Nanobody design against a DUF3617 domain-containing protein

The nanobody covers a mixed surface of helices, strands and loops on its target, a DUF3617 domain-containing protein from Pseudomonadota. All structures and binding effects described here are computed, and none is measured.

Target sequence: MNKKLAALLALTLLGTAHAQSGLKAGLWENRTVRMMVDGKDMTAAMRDAAELRKQQIAKLPPAQRQQAEAALARQGGDPLSRRVCISAEMAARQQPMVPRPPRAECEPPKFKRDGQRTTFELSCTQEGGKLSGKGEIVTTADLITTRLETRSSDGAGQAHTLLAETQMKYLGSDCGGIKPLEAPAQPASAAAATSRSPRKPAPAK

Starting nanobody: DVQLQESGGGLVQAGGSLRLSCAASGSTDLIPMMGWWRQAPGKEREFVARIDLLGDADLADSVKGRFTISIDSAENTLALQMNRLKPEDTAVYYCFALSLFSYWGQGTQVTVSS

Predicted complex (target, then binder):
């Protein structure tokens, strides 16, 4: 009697731990598949630039070439790809992985989930002005696709738009020598630090 | 993460030339657009020039014909050749890169004496 109940409870507990976004700990390959800048489609130009970079690396002196080739190989062998290691901590947060500026102060992202599709909004303050963004994340077992649109302003009336589409594919649990991404700090303590160090002039306006 | 370092600023007499450089480091990512903005004392930061991976360059009207922008996408290095400099060109010149996010350099001072 009690053994059958315990087995059923153990199965239900195991089944509920992994519902968040499908982001698994381990090694992923993130590839840019589309890029638009200020309304211009840069995708073909980025592929051409990636090929040119490989050709120019092949022309480097042997020591510089070996270093550049090793760096490219760690990245995934392609200038449009980047290998990313996701920690168990990051995977356990049960939050969508939203792209963030590395040195910006961002409000907590807003999310809406609809099945495998999550939409999000972000709002950040960074060097040179404000950045806003919105996007869409579609999550399957081993593939996460992200569409991100951003608008940034330098405070002088110049605004730039970017649209990026990426595919992140799971490669396995072993990250090799690639360090895991750090989980973002909680915004409460960062929000309490209201002053920025403005060694550069504040953005015009 | 991209870090931008400007160089080549300094003092020059009116009519002279300077070449600014900006090196992008901290990433091997392709940068689809880079440019230069400047800020003169008491003025707002203003656009000077930008160039993208298609090779399309845009320059502000005030510098067309005098300034030339170029990029080496393999080394992520941006250059601004400034010819026939005027005292009105005196400003701090900032390197700008647009990738997934926007990045700014620390700025380099250009001073044109009359």
């Amino acid at each position: 009697m009690n053994k059958k109940l315990a087995a059923l409870l153990a199965l239900t507990l195991l089944g509920t731990a992994h519902a968040q976004s499908g982001l698994k700990a381990g090694l992923w390959e993130n590839r840019t598949v589309r890029m638009m800048v200020d309304g211009k489609d840069m995708t073909a130009a980025m592929r051409d630039a990636a090929e040119l970079r490989k050709q120019q690396i092949a022309k480097l002196p042997p020591a510089q070439r070996q270093q550049a080739e090793a760096a490219l190989a760690r990245q995934g062998g392609d200038p449009l790809s980047r290998r990313v290691c996701i920690s168990a901590e990051m995977a356990a947060r049960q939050q969508p992985m939203v792209p963030r500026p590395p040195r910006a102060e961002c409000e907590p992202p807003k999310f809406k989930r609809d099945g495998q599709r999550t939409t999000f909004e972000l709002s950040c303050t960074q060097e040179g002005g404000k950045l806003s963004g919105k996007g869409e994340i579609v999550t399957t077992a081993d593939l996460i696709t992200t569409r991100l649109e951003t608008r940034s302003s330098d405070g002088a009336g110049q605004a730039h738009t970017l649209l990026a589409e990426t595919q992140m594919k799971y490669l396995g649990s072993d990250c090799g020598g690639i360090k895991p991404l750090e989980a973002p700090a909680q915004p409460a303590s960062a929000a309490a630090a209201t002053s920025r160090s403005p060694r550069k002039p504040a953005p015009a306006k | 993460d991209v870090q931008l370092q400007e160089s080549g600023g300094g003092l020059v007499q009116a009519g002279g030339s300077l070449r600014l450089s900006c090196a992008a480091s901290g990433s091997t990512d392709l940068i689809p657009m880079m440019g230069w903005w400047r800020q003169a004392p008491g003025k707002e930061r203003e656009f000077v020039a930008r160039i993208d991976l298609l090779g399309d360059a845009d320059l502000a009207d005030s510098v067309k014909g005098r300034f030339t922008i170029s990029i080496d996408s393999a080394e992520n290095t941006l250059a601004l050749q400034m010819n026939r400099l005027k005292p009105e060109d005196t400003a701090v010149y900032y390197c700008f890169a647009l990738s997934l996010f926007s990045y700014w350099g620390q700025g380099t001072q250009v001073t044109v004496s009359s």

Numbering is sequential along each chain and follows no antibody scheme. At the start, CDR1 and CDR2 lie against the helical stretch from target M42 to R53, while CDR3 reaches target L131, L148, H160 and the P99–P102 loop. Each round mutates the template, meaning the best nanobody so far.

Round 1. D58K leaves predicted affinity about the same. This CDR2 position makes no lasting target contact as either aspartate or lysine, which probably explains why reversing its charge matters so little.

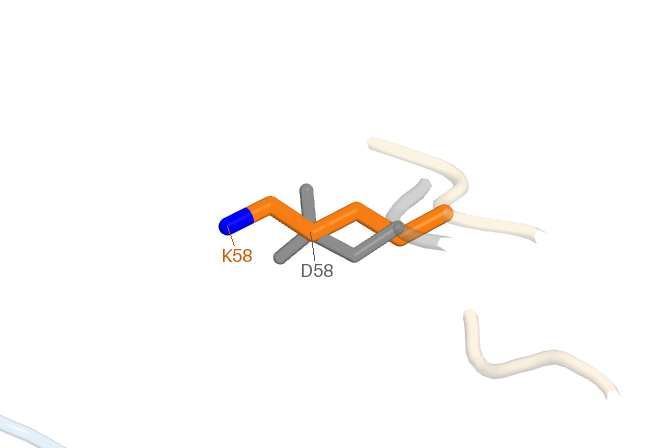
D58K, with no target residue near enough to draw; close-ups show the old side chain in gray, the new in orange and target residues in blue. Throughout, dashed lines are the polar contacts of just the one model drawn; only those that persist from model to model count as bonds in the text.

Round 2. L53I is neither favored nor disfavored by the calculation. In CDR2, leucine rests against target M46 and A49. Isoleucine keeps both and adds target M42, so this nonpolar patch seems to accept either shape.

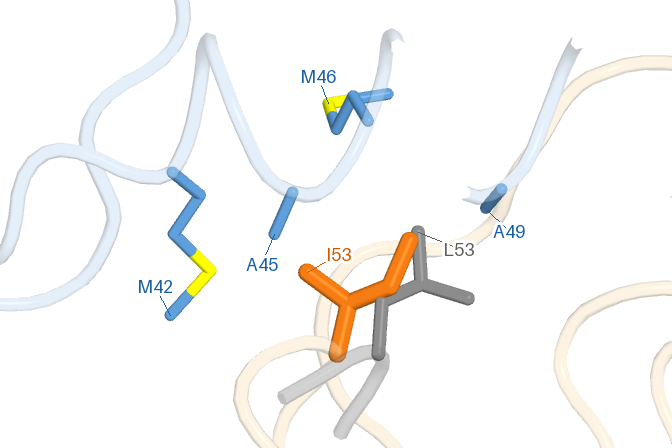
L53I with target M42, A45, M46 and A49.

Round 3. With L98Y in CDR3, predicted affinity holds level. Leucine touches target H160, whereas tyrosine also reaches V37 and L162 and hydrogen-bonds to the H160 backbone. Losses elsewhere, including the hydrogen bond from binder W37 to target D154, may offset these gains.

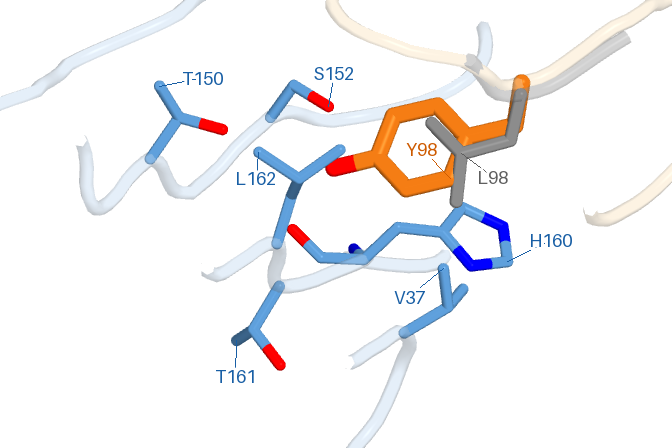
L98Y with target V37, H160 and L162.

Round 4. S27Q+T28Q makes no appreciable difference to predicted affinity. In CDR1, position 27 trades its hydrogen bond to target R82 for simple packing. Position 28 keeps a backbone hydrogen bond with target R53 but loses its bond to target Q75.

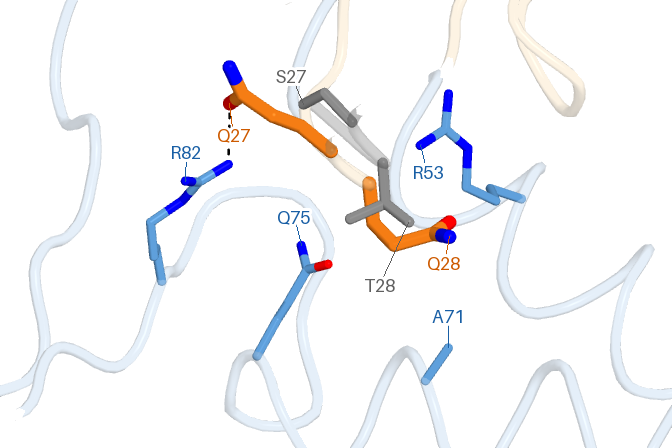
S27Q+T28Q with target R53, A71, Q75 and R82.

Round 5. The calculation is indifferent to A57T. Neither residue at this CDR2 position engages the target consistently, so the added hydroxyl has no evident partner there.

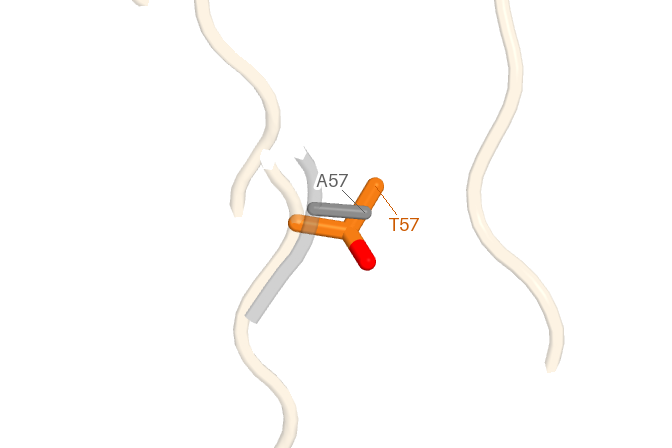
A57T, with no target residue near enough to draw.

Round 6. Predicted affinity is essentially unchanged by S27Y. The serine's hydrogen bond to target R82 disappears, and the tyrosine lies against target R53, with a backbone hydrogen bond to it. One arginine contact apparently substitutes for another.

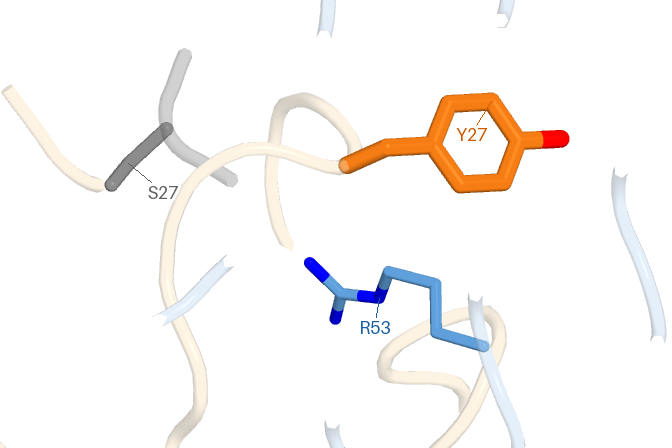
S27Y beside target R53, with the old binder superimposed on the new pose.

Round 7. D29N is neutral in the calculation. Removing this CDR1 charge breaks a salt bridge with target R82, and asparagine only grazes target R53 and P79. That bridge therefore seems to contribute little.

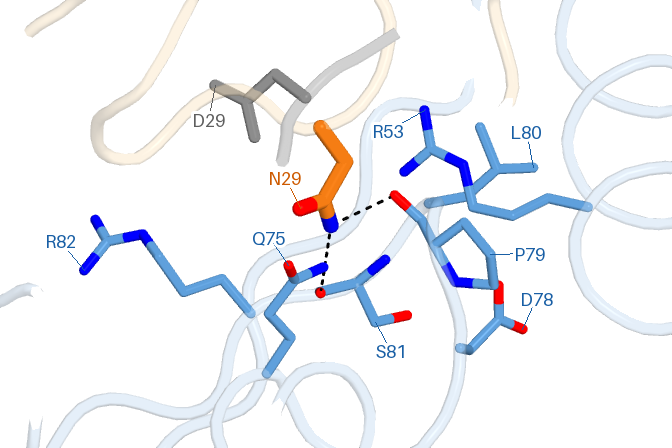
D29N with target R53, P79, L80 and R82.

Round 8. D52E+L53M leaves predicted affinity where it is. Both CDR2 replacements preserve the existing chemistry: glutamate still pairs with target K40 and touches M42, while methionine covers target M46 and A49 as leucine does. The starting nanobody remains the template.

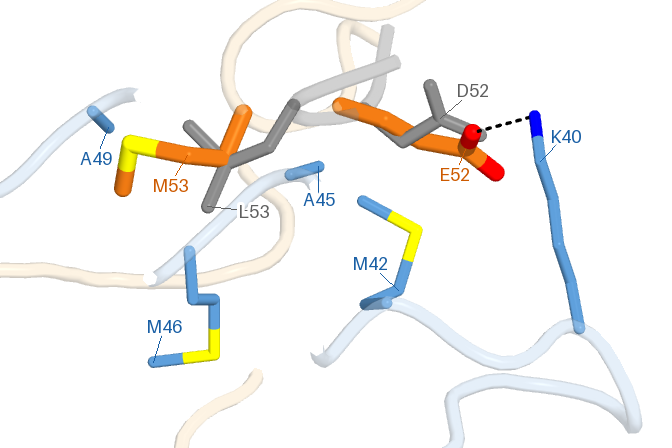
D52E+L53M with target K40, M42, M46 and A49.

Round 9. With S102K, predicted affinity rises. The CDR3 serine hydrogen-bonds to target Q126, whereas the longer, positively charged lysine forms a salt bridge with target D154. This pairing plausibly drives the gain, even though binder W37 loses its hydrogen bond to the same aspartate. S102K enters the template.

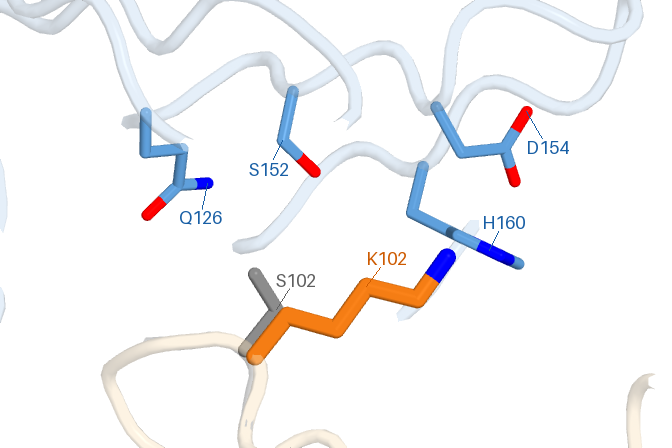
S102K with target Q126, S152, D154 and H160.

Round 10. D52V is disfavored by the calculation. Valine still touches target M42 but cannot form the salt bridge with target K40. Since glutamate keeps that bridge and is tolerated in round 8, the negative charge is probably what matters. The template retains D52.

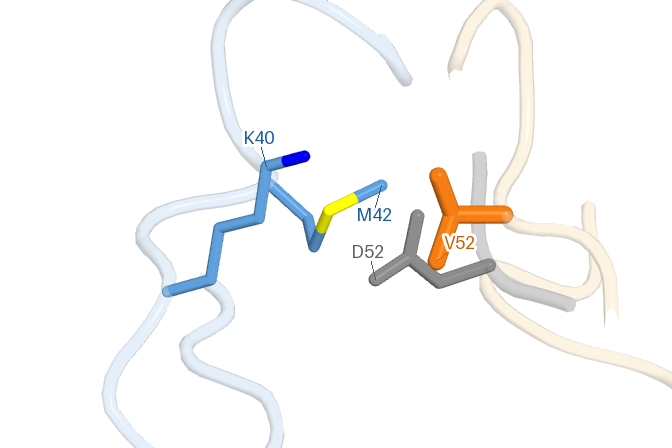
D52V with target K40 and M42.

Round 11. D29E has no clear effect on predicted affinity. Although the charge is conserved, the salt bridge with target R82 fades to a marginal contact. As in round 7, the bridge looks dispensable.

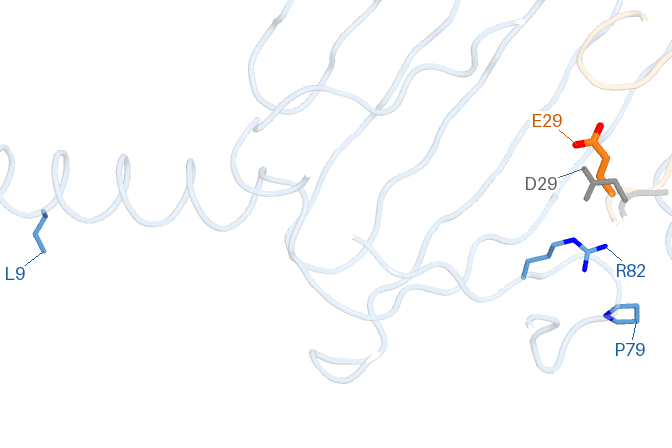
D29E with target L9, P79 and R82.

Round 12. Predicted affinity stays about level with L30R. The CDR1 leucine sits among target M46, A49, A50, P79 and L80. Arginine keeps the M46 contact and hydrogen-bonds to target T32 and the backbone of target N30, but brings its charge near target R82. The new bonds may balance repulsion and lost packing.

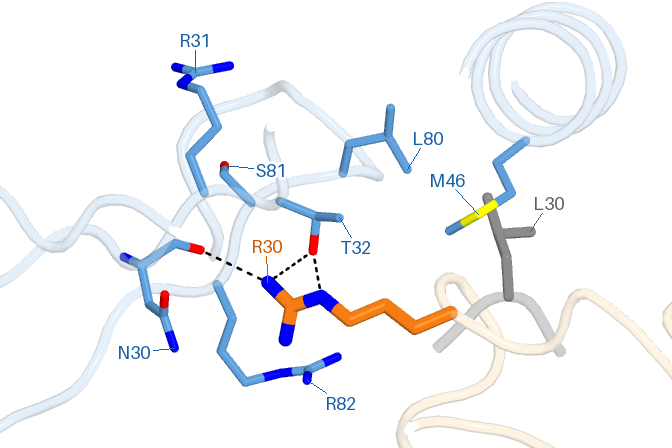
L30R with target N30, T32, M46, L80 and R82.

Round 13. The calculation favors L30E. Glutamate gives up the leucine's nonpolar packing and merely brushes target M46, so its own contacts do not explain the result. Elsewhere, binder R45 gains contact with target A156 and binder S73 forms a backbone hydrogen bond with target R53, while binder T28 loses its bonds to target R53 and Q75. The template becomes L30E+S102K.

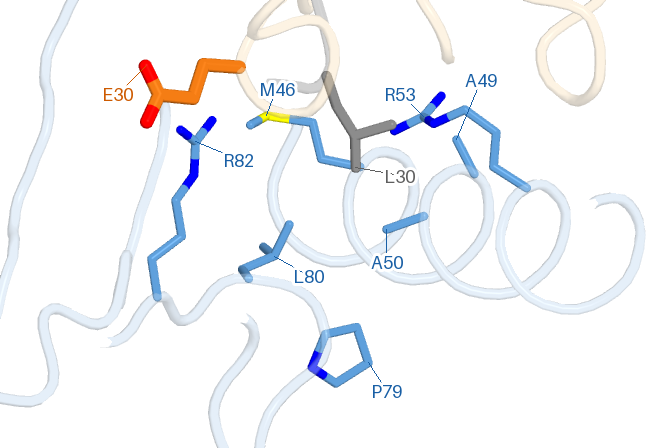
L30E with target M46, A49, A50, R53 and R82.

Round 14. Predicted affinity falls with S99A+K102S. Position 99 in CDR3 makes only faint contact before and after, while reverting position 102 removes the salt bridge with target D154. The nanobody also adopts a different pose. This round alone cannot separate the two mutations, and neither is kept.

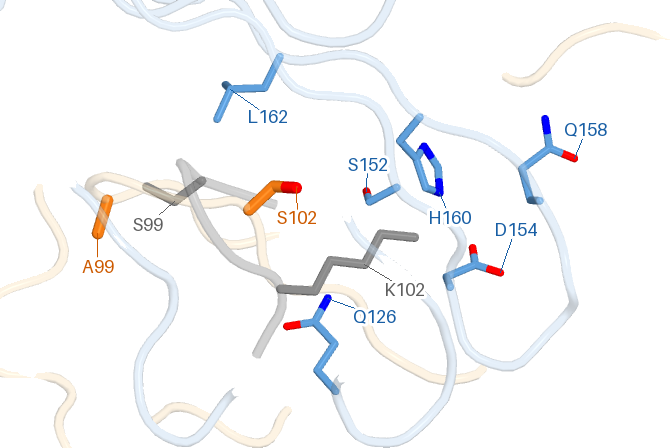
S99A+K102S with target Q126, D154, H160 and L162.

Round 15. K102S alone is disfavored by the calculation. The bridge to target D154 is again lost, serine scarcely reaches target S152 and L162, and the pose changes. The reversion thus suffices to lower predicted affinity without S99A, and K102 stays in the template.

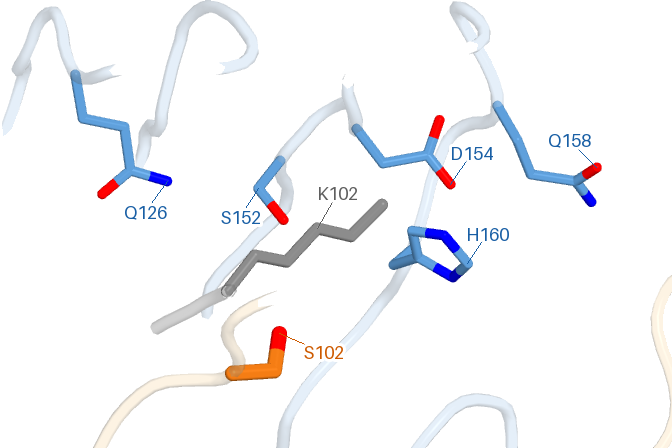
K102S with target Q126, S152, D154 and H160.

Round 16. L53I, now on the L30E+S102K template, leaves predicted affinity much as it is. Isoleucine adds target M42 and A49 to the leucine's contacts with A45 and M46, and the pose shifts. As in round 2, broader contact brings no computed benefit, so leucine stays.

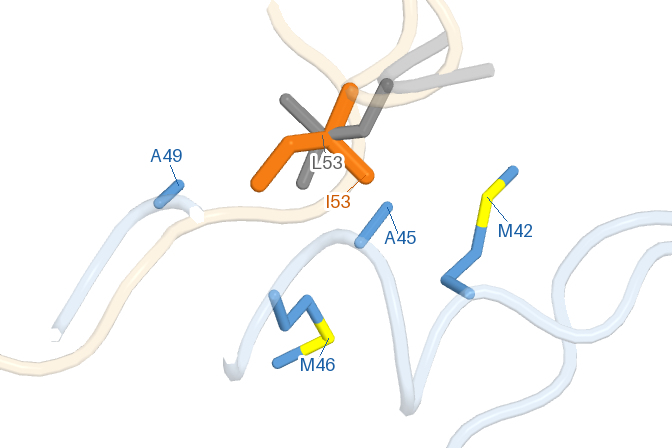
L53I with target M42, A45, M46 and A49.

Round 17. P32V+R50Q comes out even with the template in the calculation. In CDR1, valine keeps the proline's contacts with target V37 and M42 and adds M46. In CDR2, glutamine hydrogen-bonds to target H160 where arginine leans against it. Neither mutation is carried forward.

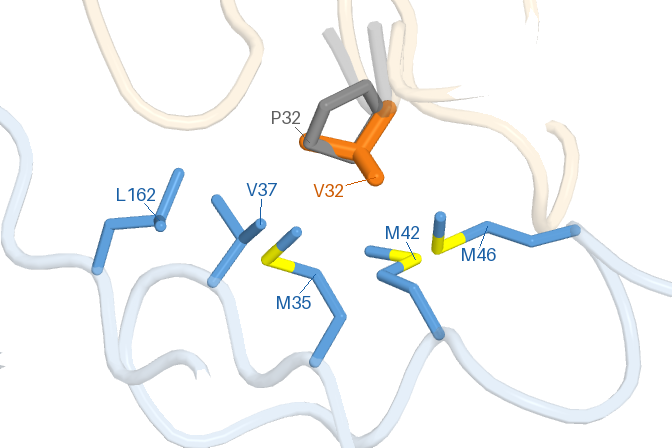
P32V with target M35, V37, M42, M46 and L162.

Round 18. E30P+R50N raises predicted affinity. Proline restores packing against target M46, A49 and A50, and its ring may also stiffen CDR1. Asparagine replaces the arginine's packing against target H160 with only glancing contact there and at Q158. Binder D29 and W37 gain hydrogen bonds to target T32 and D154, respectively. Both mutations are kept, and neither can be credited alone.

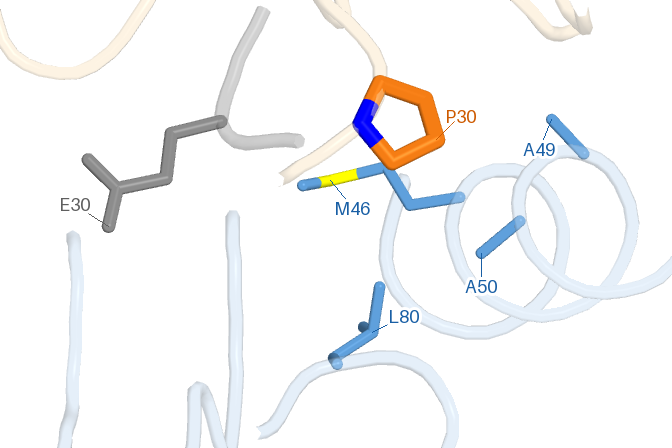
E30P with target M46, A49, A50 and L80, with the old binder superimposed on the new pose.

The best design is L30P+R50N+S102K relative to the start. The calculation favors it over the starting nanobody by a large margin and models its interface with confidence.

Final nanobody: DVQLQESGGGLVQAGGSLRLSCAASGSTDPIPMMGWWRQAPGKEREFVANIDLLGDADLADSVKGRFTISIDSAENTLALQMNRLKPEDTAVYYCFALSLFKYWGQGTQVTVSS

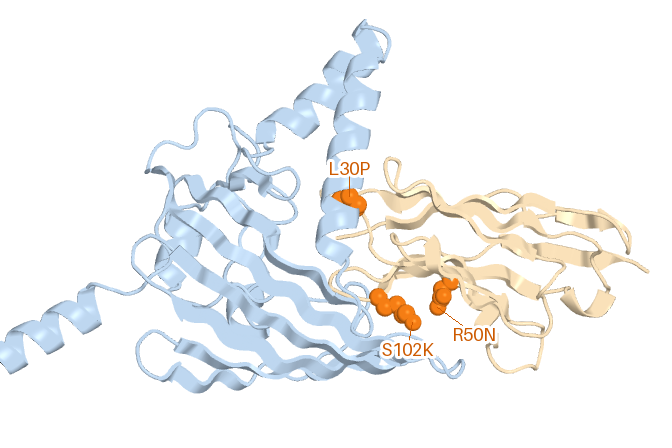
The final complex, with the target in pale blue, the binder in pale orange and side chains that differ from the start as orange spheres.

The predictions favor a binder with two charged anchors: lysine at position 102 facing target D154, and an acidic residue at position 52 facing target K40, which binder D56 also engages. Serine at 102 and valine at 52 each remove a salt bridge and lower predicted affinity, so they are the substitutions to avoid. Not every charge pair matters equally, since the one between binder D29 and target R82 can be lost at no clear computed cost.

Around these anchors, the modelled interface is largely nonpolar. Binder P30, P32, L53 and L54 cover target V37 and the helical patch around M42 and M46. Binder L98 meets target H160 and L162, and binder L100, F101 and Y103 line the target's P99–P102 loop. Framework W37 and W104 add contacts, though they and those three CDR3 residues are never varied.

The calculation prefers proline at binder position 30 together with asparagine at 50, but glutamate also outranks leucine at 30, so hydrophobicity alone is a poor guide there. Similar nonpolar side chains appear interchangeable at 53, while larger residues at 27 or 98 and mutations at the noncontacting positions 57 and 58 bring no predicted gain.